Substitutions in a minibinder against a Shewanella orphan protein

The target is an orphan protein from Shewanella, or possibly one domain of it.

Target sequence: MKTLSAVITLSALMSFATFADESTLPPAPANDIAQLTEVCQQMASEDQVENAELKQYVLDCVNDQLTEMGYQTVKELN

Starting binder sequence: DPEKEIILIIIRIIRILRKILENGGNGNGEIARAIRELIRLLQQLARKVQRGEIPEEKEEEVLSLLEEIYEPIKSGNYPDFIPILIRELRRFAA

Backbone model:
């Protein structure tokens, strides 16, 4: 058992996935985020996403891929 | 620009594969394990493309392979092809 698990066993009811996921992941390189943003913007255009939904679509698209790659997600994009 | 096209199609394929796992492949069967392995290989390939680690002369081969993966997965004709696709992707992602 890893050292922190033994001490925080009483905290397991607080959803241990939340404790481990974002704070332990590295941030993505800025160039990777920029490239994903460009790709996700192109995907939004191909999917004919309306302007009102565009920002959220691209953010979700980038964050889904960041999560797949083992990085922290971002709150907003340039 | 082939790098953007490669990353774009990888993201679309992963979306479909994740939906398959969520809706019908949620067991621990061989197909579900193969789909998870395929997703992992696609993630590795995307990272290599973002880092410029795929030689430029190989980028058209990678895109062609991904387009061949995309059509069967999109249409639902994937079970017999997944092991072959994993084998092919390992050549580029390793």

Nothing here is measured in a laboratory: the structures are computed, and each effect is judged from the predicted interface.

The first variant changes binder isoleucine 9 to threonine, at a site in the first helix that makes no lasting contact with the target. Predicted binding is essentially unchanged. Thr9 also stays clear of the target, which probably explains the tolerance, although binder Glu5 picks up a hydrogen bond to target Gln42. The starting design remains the template, the best design so far, on which each new variant is built.

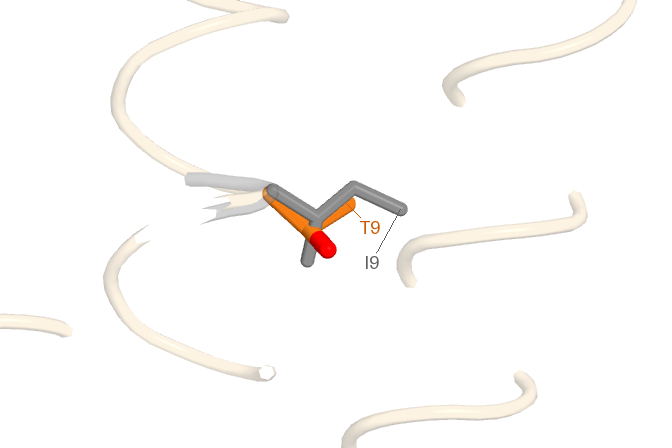
Isoleucine 9 to threonine, with the old side chain gray and the new one orange; target residues, blue in the close-ups, are too distant to appear here. These views use one predicted model apiece and draw its polar contacts as dashes; the discussion ignores those that don't recur across predictions.

Binder Arg12 lies against target Met43 and forms salt bridges with Glu46 and Asp47. Changing arginine 12 to glutamate is predicted to diminish binding greatly. No reliable bound arrangement emerges, but the likely cause is that a negative charge now faces two acidic side chains, turning attraction into repulsion.

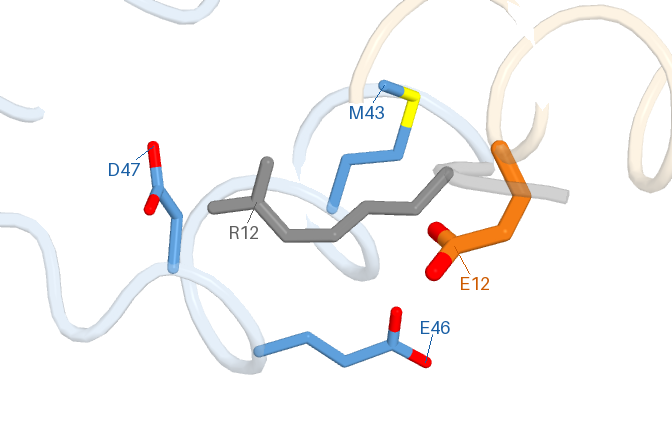
Arginine 12 to glutamate, beside target Met43, Glu46 and Asp47.

The next variant pairs isoleucine 11 to leucine with glutamine 50 to threonine. Binder Ile11 rests on target Met43 and Gln65, while Gln50, in the binder's second helix, only grazes target Asp32, Gln35, Leu36 and Met69. The pair is predicted to bind more weakly. Leu11 keeps the same partners, Thr50 settles against Asp32 and Met69, and binder Arg47 moves its hydrogen bond from the backbone of target Met69 to that of Glu68. These contacts do not reveal which substitution is responsible.

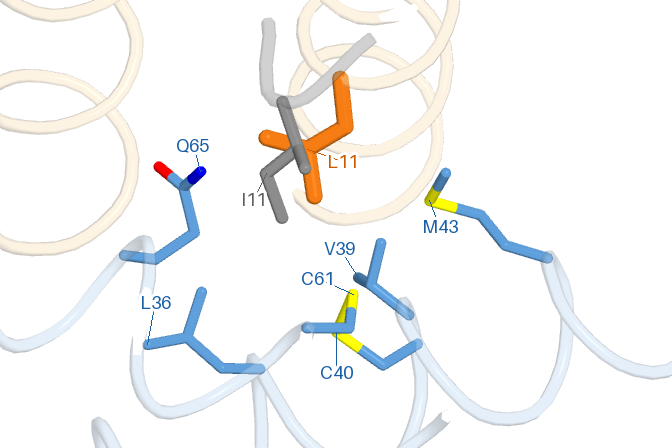
Isoleucine 11 to leucine, among target residues including Val39, Met43 and Gln65.

Isoleucine 11 to glutamine comes together with arginine 51 to valine. In the template, Ile11 meets target Met43 and Gln65, and Arg51 makes a salt bridge to target Asp32 and a hydrogen bond to Tyr71. Predicted binding falls sharply, and the binder cannot be placed with confidence. A polar amide may suit the Met43 surface poorly, and valine cannot replace arginine's polar bonds, so either change could contribute.

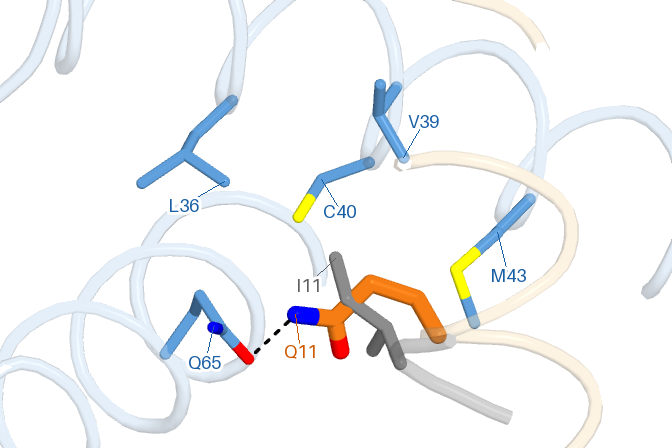
Isoleucine 11 to glutamine, with target Leu36, Val39, Cys40, Met43 and Gln65.

Arginine 18 to methionine alters a binder residue that leans on target Glu68 and pairs with its charge. This variant is predicted to bind far more weakly, with no dependable model of the complex. Methionine is also long and flexible, so the missing charged tip is the probable cause.

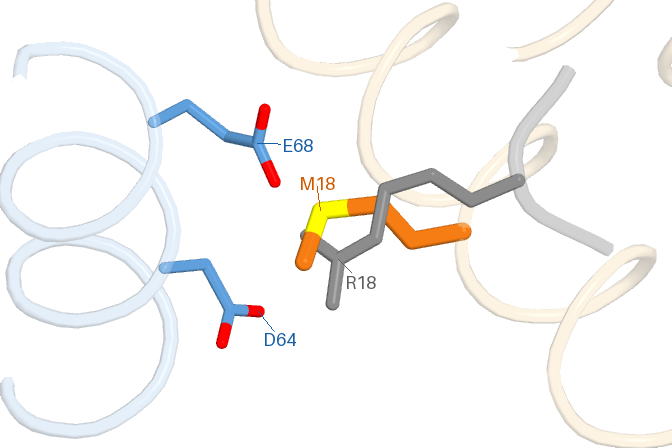
Arginine 18 to methionine, near target Asp64 and Glu68.

Binder Ile7 touches target Gln35 and Val39. Shortening it, isoleucine 7 to valine, is predicted to diminish binding. Val7 reaches only Val39, and new contacts from binder Lys4 to target Gln42 and from binder Gln50 to target Leu36 do not compensate. The site may need more nonpolar reach than valine offers.

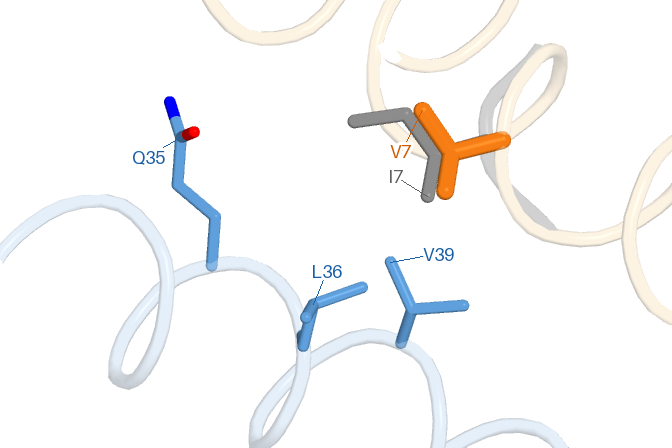
Isoleucine 7 to valine, opposite target Gln35, Leu36 and Val39.

Isoleucine 11 to valine applies the same shortening to the binder residue facing target Met43 and Gln65. It is predicted to boost binding, and this variant becomes the template. Val11 keeps both partners and adds target Val39. Binder Arg15 trades a hydrogen bond to target Tyr57 for contact with Cys61 and a salt bridge to Asp64, which binder Arg18 now also rests against. Meanwhile, binder Ile7 loosens from target Gln35, and binder Gln43 loses its hydrogen bond to target Glu68. The smaller side chain may let the helix seat itself better.

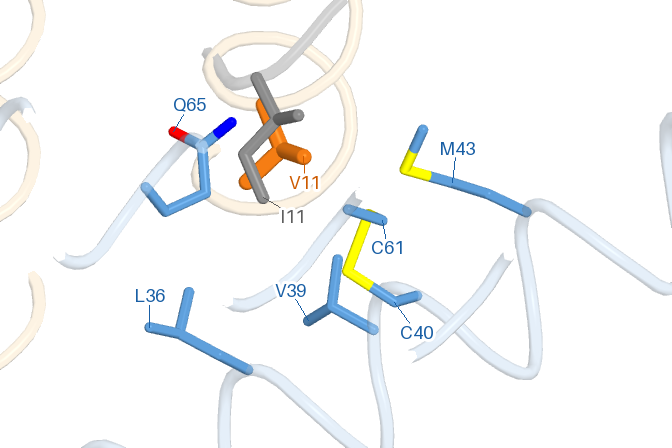
Isoleucine 11 to valine, with target neighbors including Val39, Met43, Cys61 and Gln65.

Leucine 8 to lysine replaces a binder side chain lying across target Val39, Gln42 and Met43. The variant is predicted to bind more tightly, so Lys8 joins Val11 in the template. Lysine still contacts Val39 and Met43, and it extends to target Glu46 to form a salt bridge. Its hydrocarbon stem and charged end appear to suit this border between nonpolar and acidic surface.

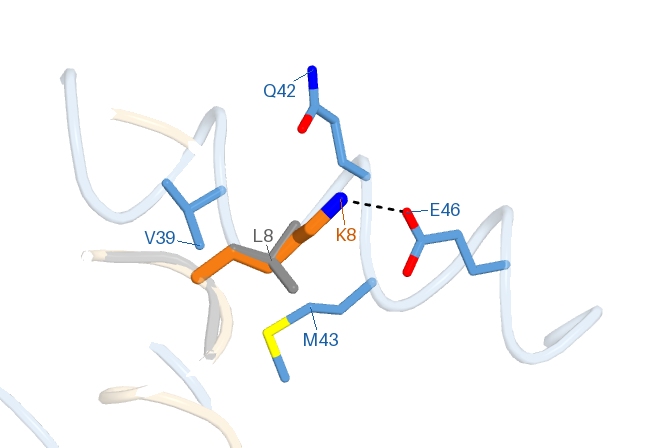
Leucine 8 to lysine, facing target Val39, Gln42, Met43 and Glu46.

Lysine 8 to isoleucine is then combined with isoleucine 14 to arginine. Binder Lys8 contacts target Val39, Met43 and Glu46, whereas binder Ile14 only brushes target Gln65 and Glu68. A large loss of binding is predicted. Ile8 covers Val39, Gln42 and Met43, and Arg14 gains a hydrogen bond to Gln65 and a salt bridge to Glu68. However, the bridge from position 8 to Glu46 is gone, and binder Val11 and Arg15 slip off target Val39 and Cys61, respectively. These losses may outweigh the gains, though neither substitution is tested alone.

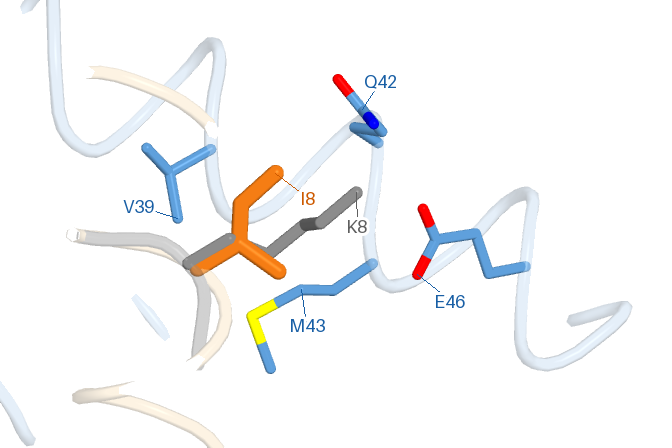
Lysine 8 to isoleucine, with target Val39, Gln42, Met43 and Glu46.

Lysine 8 to phenylalanine puts a ring in place of the binder side chain spanning target Val39, Met43 and Glu46. This is predicted to diminish binding severely. Phe8 touches all three, plus target Gln42, but cannot form a salt bridge. Broad nonpolar contact seems a poor replacement for charge pairing here, and the ring's bulk may add to the cost.

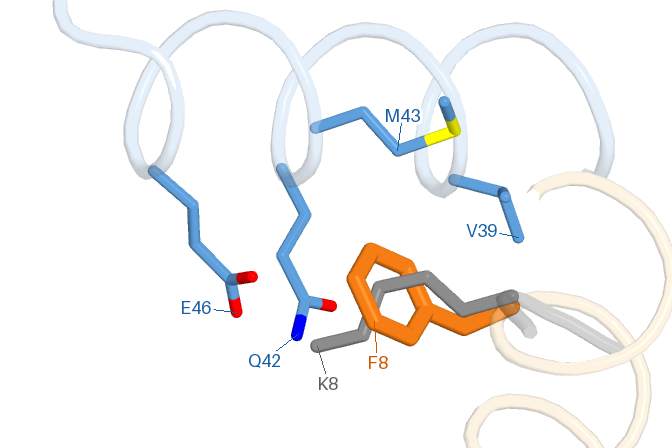
Lysine 8 to phenylalanine, beside target Val39, Gln42, Met43 and Glu46.

Binder Arg15 sits against target Cys61 and pairs with Asp64. With the substitution of arginine 15 to asparagine, predicted binding is much weaker. Asn15 donates or accepts a hydrogen bond with target Gln65, while binder Val11 loses target Val39 and binder Ile39 loses target Glu68. A short, neutral side chain probably cannot stand in for the long link to Asp64.

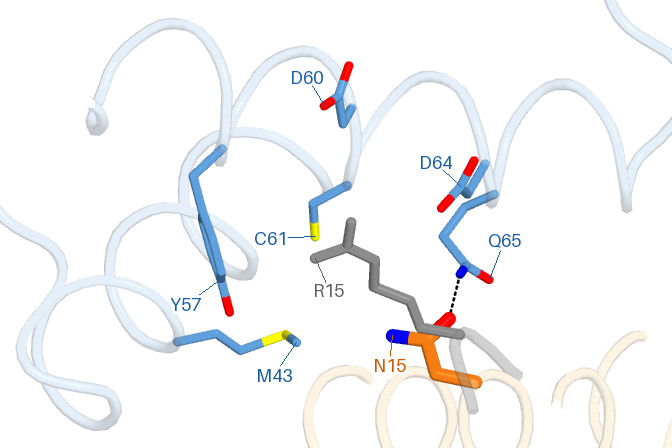
Arginine 15 to asparagine, near target residues including Cys61, Asp64 and Gln65.

Lysine 4 to histidine changes a binder residue that forms a salt bridge with target Glu38. The variant is predicted to bind about as well as the template, which keeps Lys4. His4 contacts target Glu38 and Val39 and hydrogen-bonds to Gln42, plausibly making up for the lost bridge.

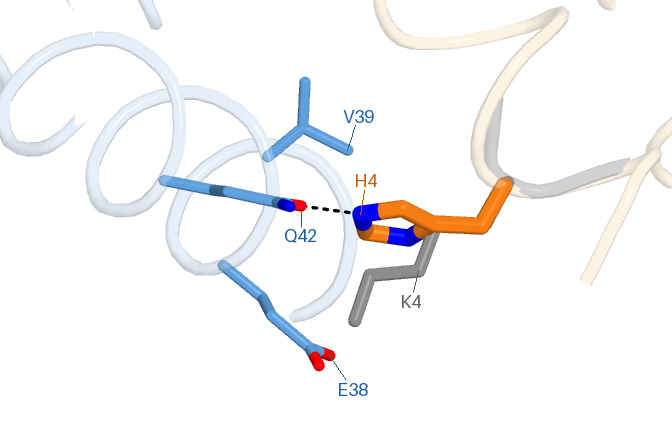
Lysine 4 to histidine, alongside target Glu38, Val39 and Gln42.

Arginine 12 to isoleucine revisits the binder residue that engages target Met43, Glu46 and Asp47. Predicted binding drops steeply, leaving no trustworthy structure to inspect. Since a neutral replacement fares badly, as the acidic one does, avoiding repulsion seems insufficient: the two salt bridges themselves probably matter.

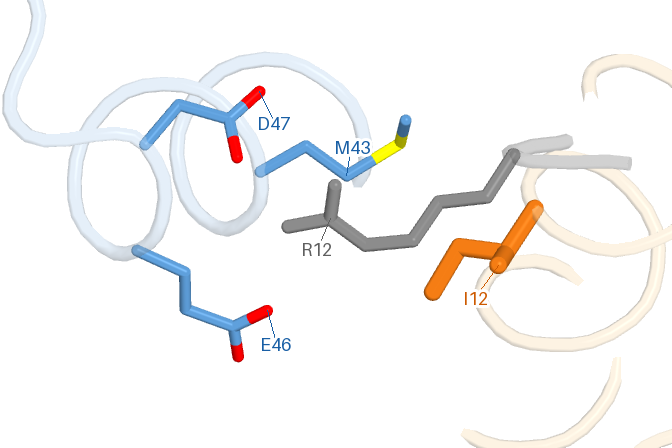
Arginine 12 to isoleucine, opposite target Met43, Glu46 and Asp47.

Another variant carries lysine 4 to glycine and lysine 8 to proline, at binder sites that pair with target Glu38 and Glu46, respectively. It is predicted to bind much more weakly. Gly4 has no persistent partner, Pro8 touches only target Val39, and binder Arg47 loses its hydrogen bond to the backbone of target Met69. Besides removing salt bridges, both replacements tend to destabilize helices, and their shares of the loss cannot be separated.

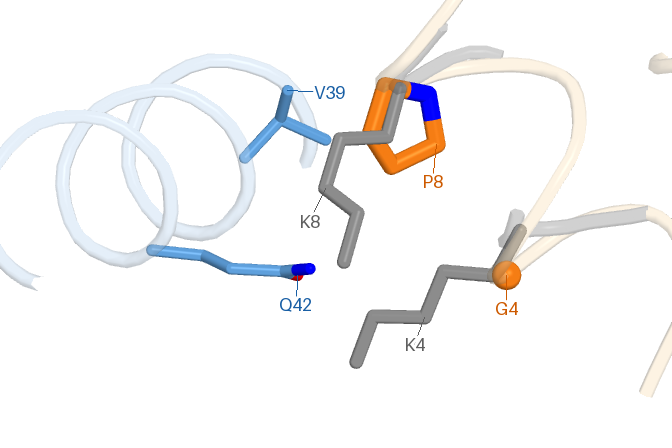
Lysine 8 to proline and lysine 4 to glycine near target Val39 and Gln42, with the old binder overlaid on the new pose.

Lysine 4 to tyrosine accompanies arginine 15 to lysine. Beforehand, binder Lys4 pairs with target Glu38, and binder Arg15 engages target Cys61 and Asp64. Together they are predicted to diminish binding greatly. Tyr4 spreads over target Glu38, Val39 and Gln42, while Lys15 lies on target Met43 with no bridge to Asp64. Arginine's reach and forked tip may matter beyond its charge, although the tyrosine could also be responsible.

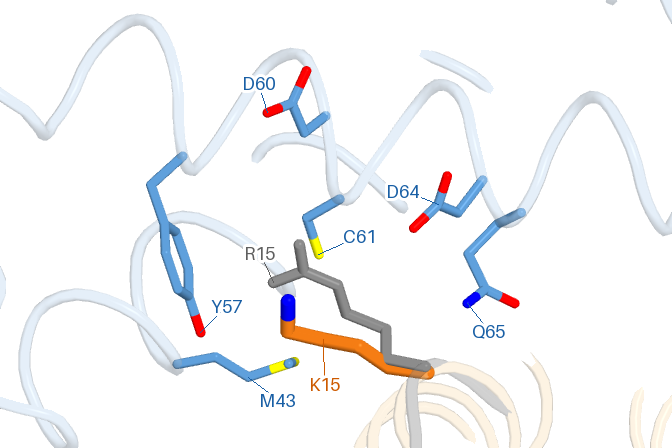
Arginine 15 to lysine, among target residues including Met43, Cys61 and Asp64.

Arginine 18 to valine is tried with isoleucine 39 to valine. In this template, Arg18 bridges to both target Asp64 and Glu68, and Ile39 meets Glu68 from the binder's second helix. The prediction is far weaker binding. Both valines only skim Glu68, and binder Arg47 loses its bond to the backbone of target Met69. The earlier methionine result points toward the loss of Arg18, but a cost at binder position 39 cannot be excluded.

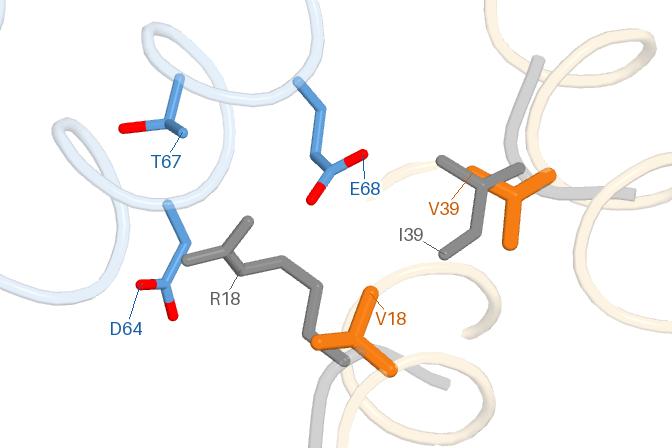
Arginine 18 to valine and isoleucine 39 to valine, with target Asp64, Thr67 and Glu68.

Isoleucine 7 to leucine is paired with glutamine 50 to leucine. By now binder Ile7 makes only glancing contact with target Gln35 and Val39, and binder Gln50 rests on Gln35 and hydrogen-bonds to it. The variant is predicted to bind more tightly and becomes the template. Leu7 fits against target Leu36 and Val39, Leu50 lies on target Asp32, Gln35 and Met69, and binder Arg51 regains its salt bridge to Asp32. Better nonpolar packing from both helices is a plausible reason, though neither leucine can be credited alone.

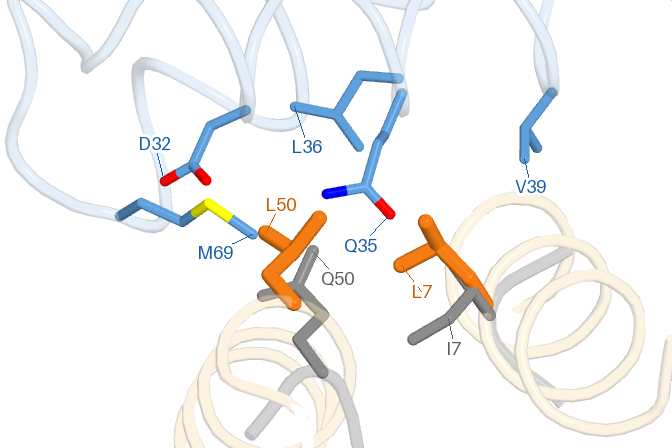
Glutamine 50 to leucine and isoleucine 7 to leucine, with target Asp32, Gln35, Leu36, Val39 and Met69.

This variant, carrying Leu7, Lys8, Val11 and Leu50, is the best overall. Its interface is confidently modelled, and it is predicted to bind far more tightly than the starting design.

Final binder sequence: DPEKEILKIIVRIIRILRKILENGGNGNGEIARAIRELIRLLQQLARKVLRGEIPEEKEEEVLSLLEEIYEPIKSGNYPDFIPILIRELRRFAA

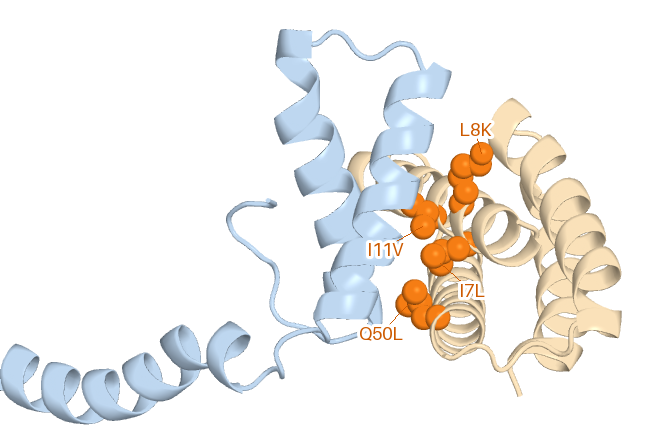
The whole final complex, with the target pale blue, the binder pale orange and the side chains that differ from the start as orange spheres.

Against this target, the predictions favor a first helix bearing long, positively charged side chains: Lys8 for target Glu46, Arg12 for target Glu46 and Asp47, Arg15 for target Asp64, and Arg18 for target Asp64 and Glu68. Beside these, they favor nonpolar residues of fitting size, with a compact valine at binder position 11 against target Val39 and Met43. Leucines at binder positions 7 and 50 are favored as a pair, reaching target Leu36 and Met69. The second helix also supplies Arg47 to target Met69 and Arg51 to target Asp32 and Tyr71, though neither arginine is tested alone. Binder position 4 tolerates histidine, and position 9 tolerates threonine.

The predictions argue against replacing the arginines at binder positions 12, 15 and 18, trading Lys8 for a nonpolar residue, or shrinking position 7 to valine. Putting glycine and proline together into the first helix also fares poorly. Added contacts alone are an unreliable guide, especially when they come at the expense of a well-placed salt bridge.